Engineer: The target is the bacterial DNA repair protein RecO: MARLPPGAPVRGGAGVPAARAPLRRRGGGRGVGVTSKGALYRDHGIVLRTYKLGEADRIIVFATEHHGKVRAVAKGVRKTRSKFGSRLEPTSHVALQLYQGRELDIVTQAESVDHFRPIREDLDRFGRAVAMLEAVDQMAMEREDNPRLYQMLLGALRSLAAHDSPLVVAGFYWKLLAQEGFRPELDVCVSCGEDAELVAFDLMEGGTLCRVCRSGVPISPGALEVMRRILGGQLATALAEPESDLTREVDHLAARAMEHHIERRLRSVGLLDRG

The starting design is a 74-residue minibinder: MLTKEEIRERIKRFKGNPEYPLEVEDTTDEELKLYEELAREFIKENADKLDWDSWYEFVKLFREVKKERRKKKK

Where do they meet?

Analyst: The binder's second and third helices cover a hydrophobic patch around RecO's Leu123 and Phe126, bordered by charged residues such as Arg117, Arg120, Glu121 and Asp124. All structures and binding effects here are computed, not measured. Each step is compared with the parent sequence, the best design so far. Swapped residues are the binder's, and the partners I give them are RecO's.

Engineer: Does swapping alanine 39 to lysine, leucine 50 to arginine and phenylalanine 58 to tyrosine gain or lose affinity?

Analyst: It loses predicted affinity. In the parent, Phe58 rests on Leu123, while Ala39 and Leu50 only graze Leu123 and Arg120. The variant has no reliable placement. More polarity beside a leucine may be costly, but no swap can be singled out.

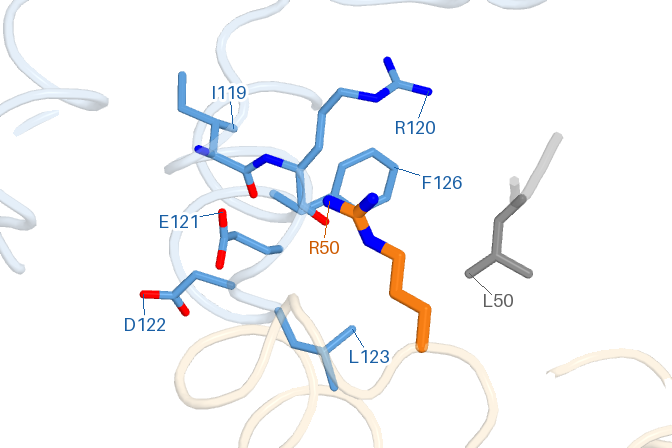
Leucine 50 to arginine, overlaid on the parent's pose near RecO's Arg120 and Leu123, with the old side chain gray, the new one orange and target residues blue. Each close-up shows one of several predicted models, with close polar atoms joined by dashes; a bond that most other predictions lack is treated as absent in the text.

Engineer: Does tryptophan 55 to aspartate strengthen or weaken the complex?

Analyst: It weakens the modelled complex, leaving no dependable pose. Trp55 lies against Arg120 and Phe126, and a short, negative side chain probably cannot replace that cover.

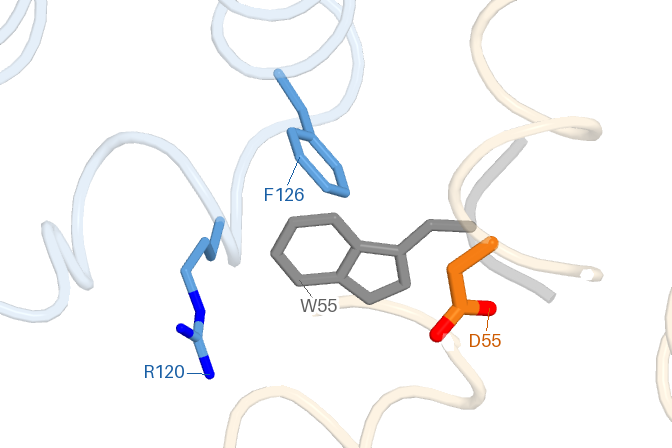
Tryptophan 55 to aspartate, with RecO's Arg120 and Phe126.

Engineer: Claim: isoleucine 43 to glutamate, aspartate 51 to isoleucine, tyrosine 56 to isoleucine and arginine 63 to methionine make a better binder. Agree?

Analyst: Disagree; it is predicted to bind worse, with its placement uncertain. The parent's Ile43 touches Glu121 and Leu123, so glutamate there could meet a like charge. The swaps also remove Tyr56, which lies on Arg267 and Leu271, and Arg63, which hydrogen-bonds to Gly270's backbone, so the cause stays open.

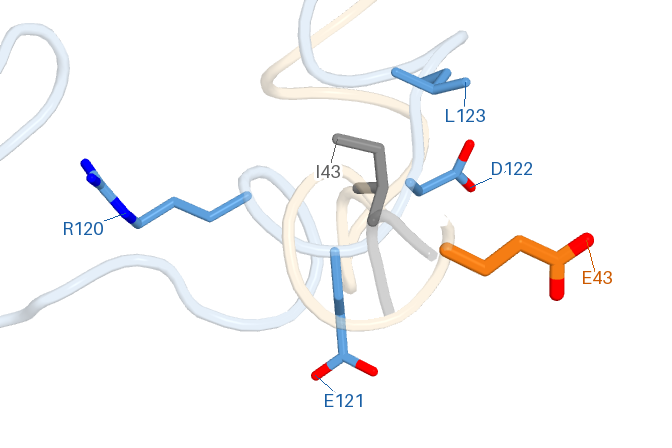
Isoleucine 43 to glutamate, overlaid on the parent's pose near RecO's Glu121 and Leu123.

Engineer: Before I order arginine 40 to glutamate, isoleucine 43 to arginine, lysine 60 to glutamine and arginine 63 to leucine, do they hurt binding?

Analyst: Yes, predicted binding suffers, and no convincing pose emerges. Arg40 forms a salt bridge with Asp124, which glutamate would tend to repel. That is one suspect, but Ile43 on Leu123 and both Lys60 and Arg63 on Leu271 change too.

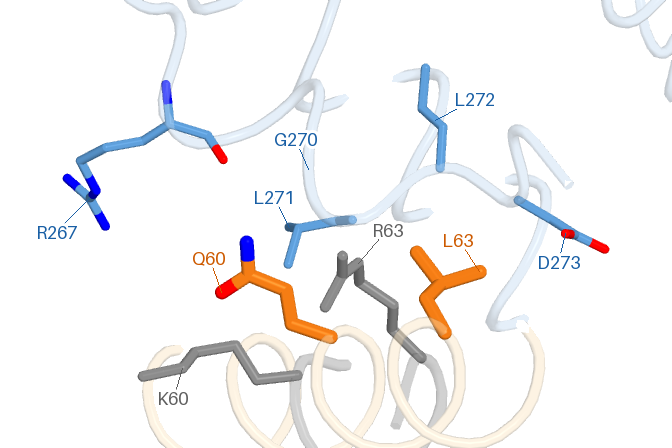
Arginine 63 to leucine and lysine 60 to glutamine, overlaid on the parent's pose near RecO's Gly270 and Leu271.

Engineer: What is your verdict on tryptophan 55 to arginine?

Analyst: Very favourable; predicted binding rises sharply, and this becomes the parent sequence. Arg55 keeps tryptophan's packing on Arg120 and Phe126 and adds a salt bridge to Glu89. Its long stem and charged tip seem to outweigh the nearby positive charge of Arg120. The binder also shifts, so its Val59 leaves Leu271 and meets Gly127, and its Asp53 pairs with RecO's Arg58.

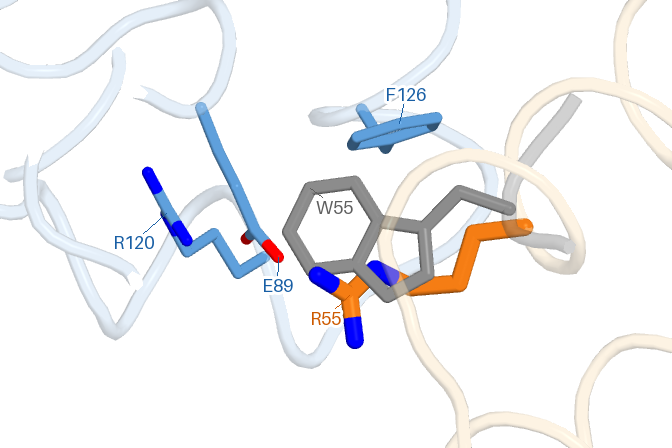
Tryptophan 55 to arginine, with RecO's Glu89, Arg120 and Phe126.

Engineer: Is affinity gained or lost with arginine 40 to lysine?

Analyst: Neither, by prediction, so the parent stays. Lysine gives up some packing on Asp124 but keeps the salt bridge to it and the contact with Leu123. Either positive side chain appears to serve.

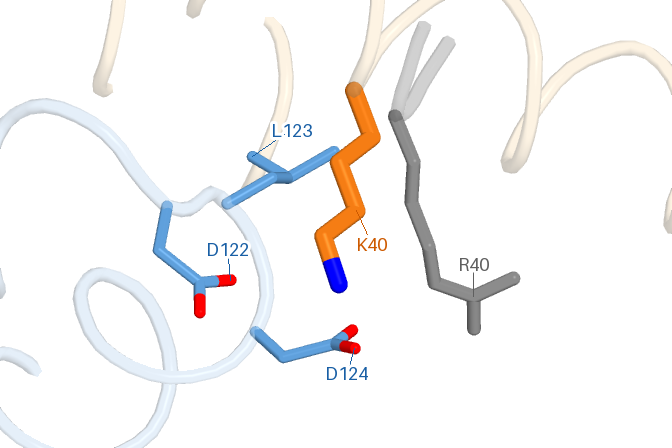
Arginine 40 to lysine, with RecO's Asp122, Leu123 and Asp124.

Engineer: Do lysine 44 to phenylalanine, aspartate 48 to glutamate, tryptophan 52 to histidine and tyrosine 56 to arginine strengthen or weaken the complex?

Analyst: They greatly weaken it in the prediction, and the binder sits differently. In the parent, Trp52 covers Glu89, Pro90 and Phe126, and Tyr56 touches Val130 and Glu134. His52 and Arg56 instead face Asp251, Phe44 lands on Pro90 and Phe126, and position 48 trades Arg117 for Arg49. Losing those large rings may unseat the third helix.

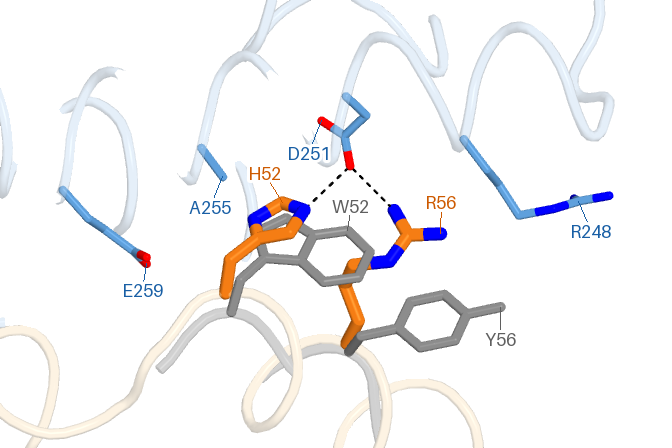
Tryptophan 52 to histidine and tyrosine 56 to arginine, with the parent overlaid on the new pose near RecO's Asp251, Ala255 and Glu259.

Engineer: I claim that isoleucine 43 to valine, aspartate 48 to glutamate and arginine 55 to asparagine improve the binder. Do you agree?

Analyst: No; it is expected to bind far worse. The pose shifts, though Val43 meets Leu123 and Glu48 keeps the bridge to Arg117. Asn55 still touches Phe126 but loses Glu89 and Arg120, so its shorter reach is the likeliest cause, although it is not isolated.

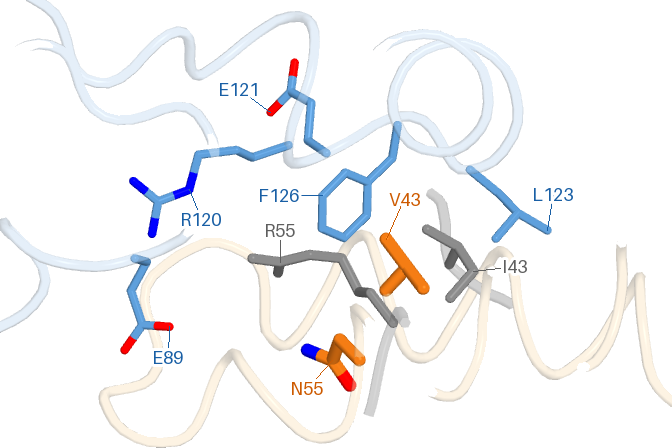
Arginine 55 to asparagine and isoleucine 43 to valine, with RecO's Glu89, Arg120, Leu123 and Phe126.

Engineer: Would ordering aspartate 48 to glutamate, tyrosine 56 to serine and arginine 70 to histidine cost me binding?

Analyst: Yes, predicted binding suffers badly, without a trustworthy pose. The parent's Tyr56 lies on Val130 and hydrogen-bonds to Glu134, and serine is probably too small to do both. Arg70 only brushes His252, but lengthening Asp48, the partner of Arg117, could contribute.

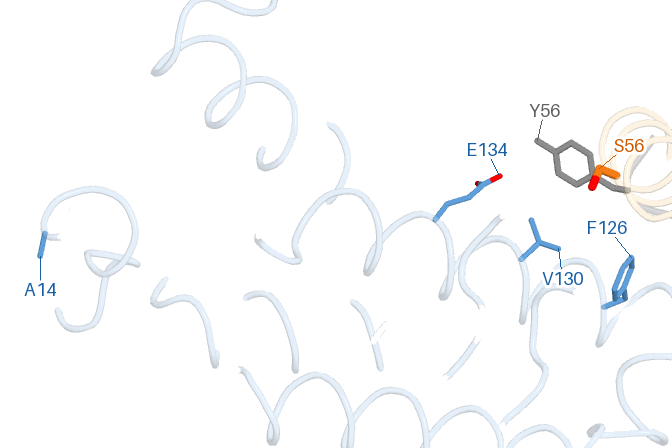
Tyrosine 56 to serine, with RecO's Phe126, Val130 and Glu134.

Engineer: How do you judge arginine 40 to tyrosine, tryptophan 52 to asparagine, arginine 63 to phenylalanine and arginine 70 to valine?

Analyst: Very unfavourable; computed binding drops steeply, and the binder cannot be placed with confidence. The swaps remove the charges that pair Arg40 with Asp124 and Arg63 with Glu134, along with the ring over Pro90 and Phe126. Any of these could matter.

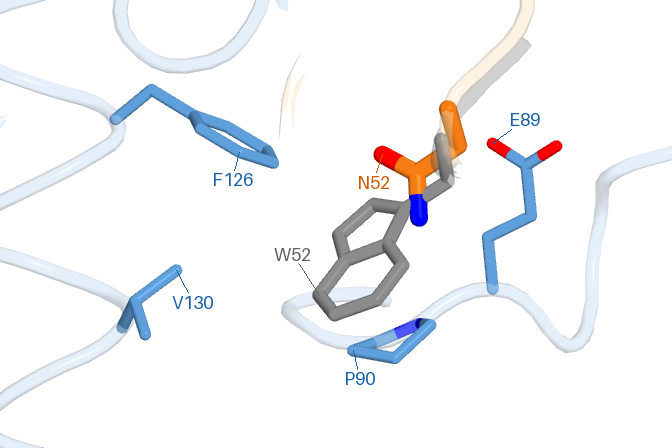
Tryptophan 52 to asparagine, overlaid on the parent's pose near RecO's Glu89, Pro90 and Phe126.

Engineer: Does the variant with isoleucine 43 to valine, tryptophan 52 to tyrosine and arginine 70 to histidine lose or gain affinity?

Analyst: It gains predicted affinity, and all three swaps enter the parent sequence. Tyr52 covers Glu89, Pro90 and Phe126 as tryptophan does, Val43 settles on Leu123 where isoleucine only grazes it, and position 70 stays marginal. The binder's Phe58 also meets Leu123, and its Lys67 pairs with Glu259. A closer fit around Leu123 may explain the gain, but no single swap can claim it.

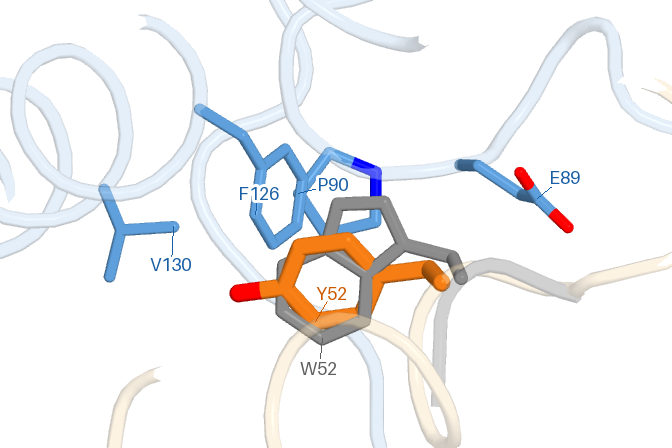
Tryptophan 52 to tyrosine, with RecO's Glu89, Pro90 and Phe126.

Engineer: Is the complex stronger or weaker with alanine 39 to tryptophan?

Analyst: Much weaker, as modelled. Trp39 reaches Leu123, which alanine scarcely touches, but the binder shifts, its Val43 losing Leu123 and its Val59 losing Gly127. The bulky ring seems to gain its contact by disturbing the surrounding fit.

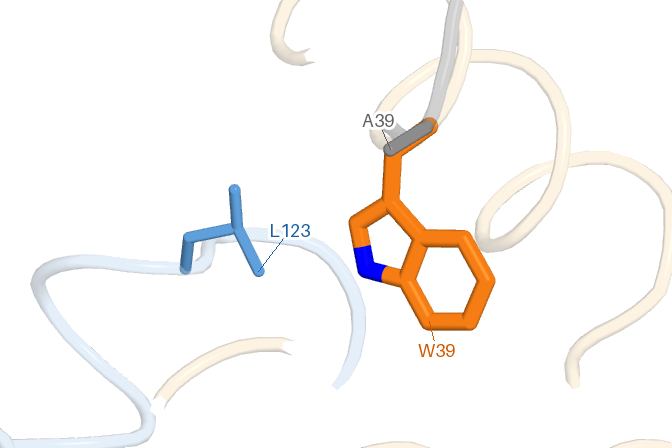
Alanine 39 to tryptophan, with the parent overlaid on the new pose beside RecO's Leu123.

Engineer: Claim: arginine 40 to lysine, lysine 44 to histidine, valine 59 to leucine and arginine 63 to leucine give a better binder. Agree or disagree?

Analyst: Agree, it is predicted to bind better, and all four join the parent sequence. Lys40 bridges Asp122 as well as Asp124, and His44 rests on Glu121, which lysine only skims. Leu59 keeps valine's contacts with Phe126 and Gly127 and extends to Val130. Leu63 has no steady partner, so the bridge to Glu134 appears dispensable here. This step alone cannot divide the credit.

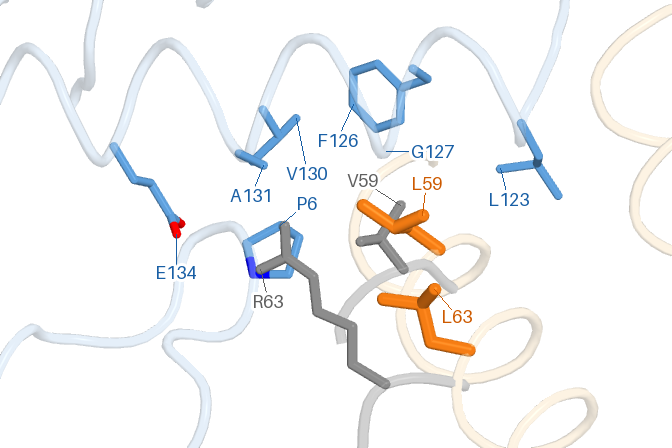
Valine 59 to leucine and arginine 63 to leucine, with RecO's Phe126, Gly127, Val130 and Glu134.

Engineer: Before leucine 59 to valine goes on the order sheet, does it hurt binding?

Analyst: Yes, expected binding falls. Valine keeps Phe126 and Gly127 but no longer reaches Val130, and the binder's Lys40 loses Asp122. Although the binder's Tyr56 regains Val130, this lone reversal suggests that leucine's extra length contributes to the previous gain.

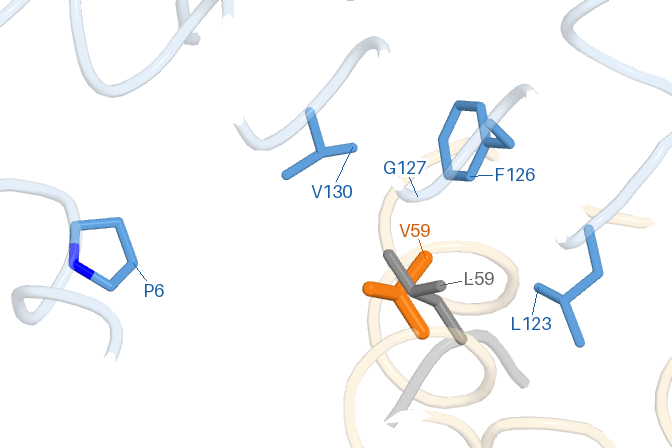
Leucine 59 to valine, with RecO's Phe126, Gly127 and Val130.

Engineer: What verdict would you give aspartate 53 to threonine, arginine 55 to glutamine, phenylalanine 62 to glutamine and lysine 66 to proline?

Analyst: Strongly unfavourable for predicted binding, with no credible pose. The swaps remove the charges pairing Asp53 with Arg58, Arg55 with Glu89 and Lys66 with Asp124, plus Phe62's ring on Leu123. Proline may also disrupt the third helix, so there are several possible causes.

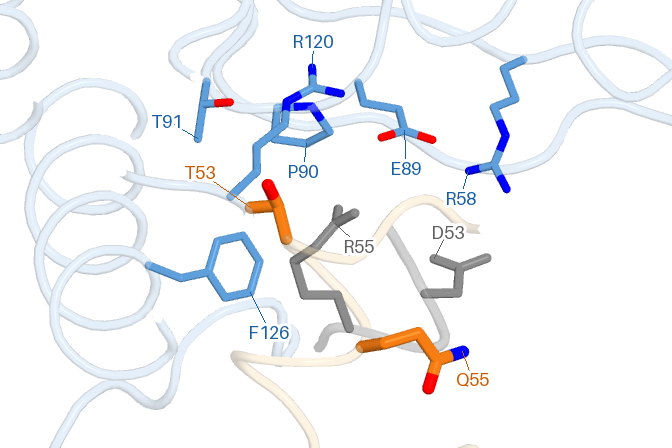
Arginine 55 to glutamine and aspartate 53 to threonine, overlaid on the parent's pose near RecO's Arg58, Glu89 and Phe126.

Engineer: Does alanine 47 to arginine gain or lose affinity?

Analyst: It loses a great deal of predicted affinity. Ala47 sits against Glu121; arginine adds a salt bridge there but brings its charge close to Arg117. The binder's Lys40 loses Asp122, and its Arg55 loses a hydrogen bond to Arg120's backbone. Repulsion and crowding probably outweigh the new bridge.

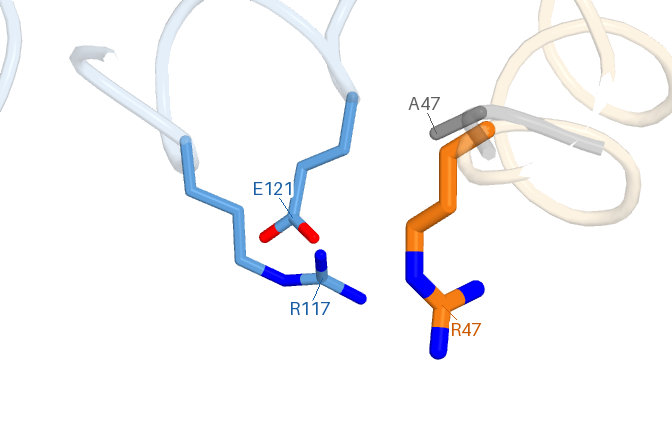
Alanine 47 to arginine, with RecO's Arg117 and Glu121.

Engineer: Which design comes out best overall?

Analyst: The parent sequence carrying Lys40, Val43, His44, Tyr52, Arg55, Leu59, Leu63 and His70. It has a confidently modelled interface and is predicted to bind far better than the start: MLTKEEIRERIKRFKGNPEYPLEVEDTTDEELKLYEELAKEFVHENADKLDYDSRYEFLKLFLEVKKERHKKKK

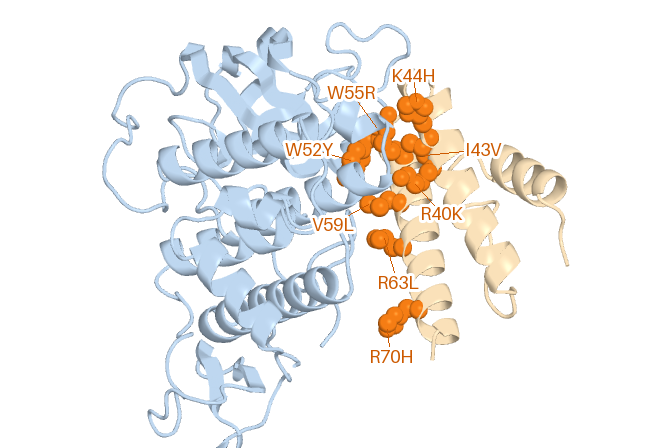
The final complex, with RecO pale blue, the binder pale orange and side chains that differ from the start as orange spheres.

Engineer: What does RecO want from a binder?

Analyst: The predictions most clearly favour arginine at binder position 55, lying on RecO's Phe126 while reaching Glu89, and leucine over valine at 59, extending to Val130. The best design also has a large aromatic ring at 52 over Pro90, and hydrophobic side chains at 43, 58 and 62 around Leu123. At the rim, positive residues at 40 and 66 meet Asp124, while aspartates at 48 and 53 meet Arg117 and Arg58. Most of those supporting choices are never tested singly.

The predictions disfavour aspartate at binder position 55, tryptophan at 39 and arginine at 47, and less certainly, short polar residues at 52, 55 or 56. An added contact seems to pay only when it leaves the surrounding fit intact.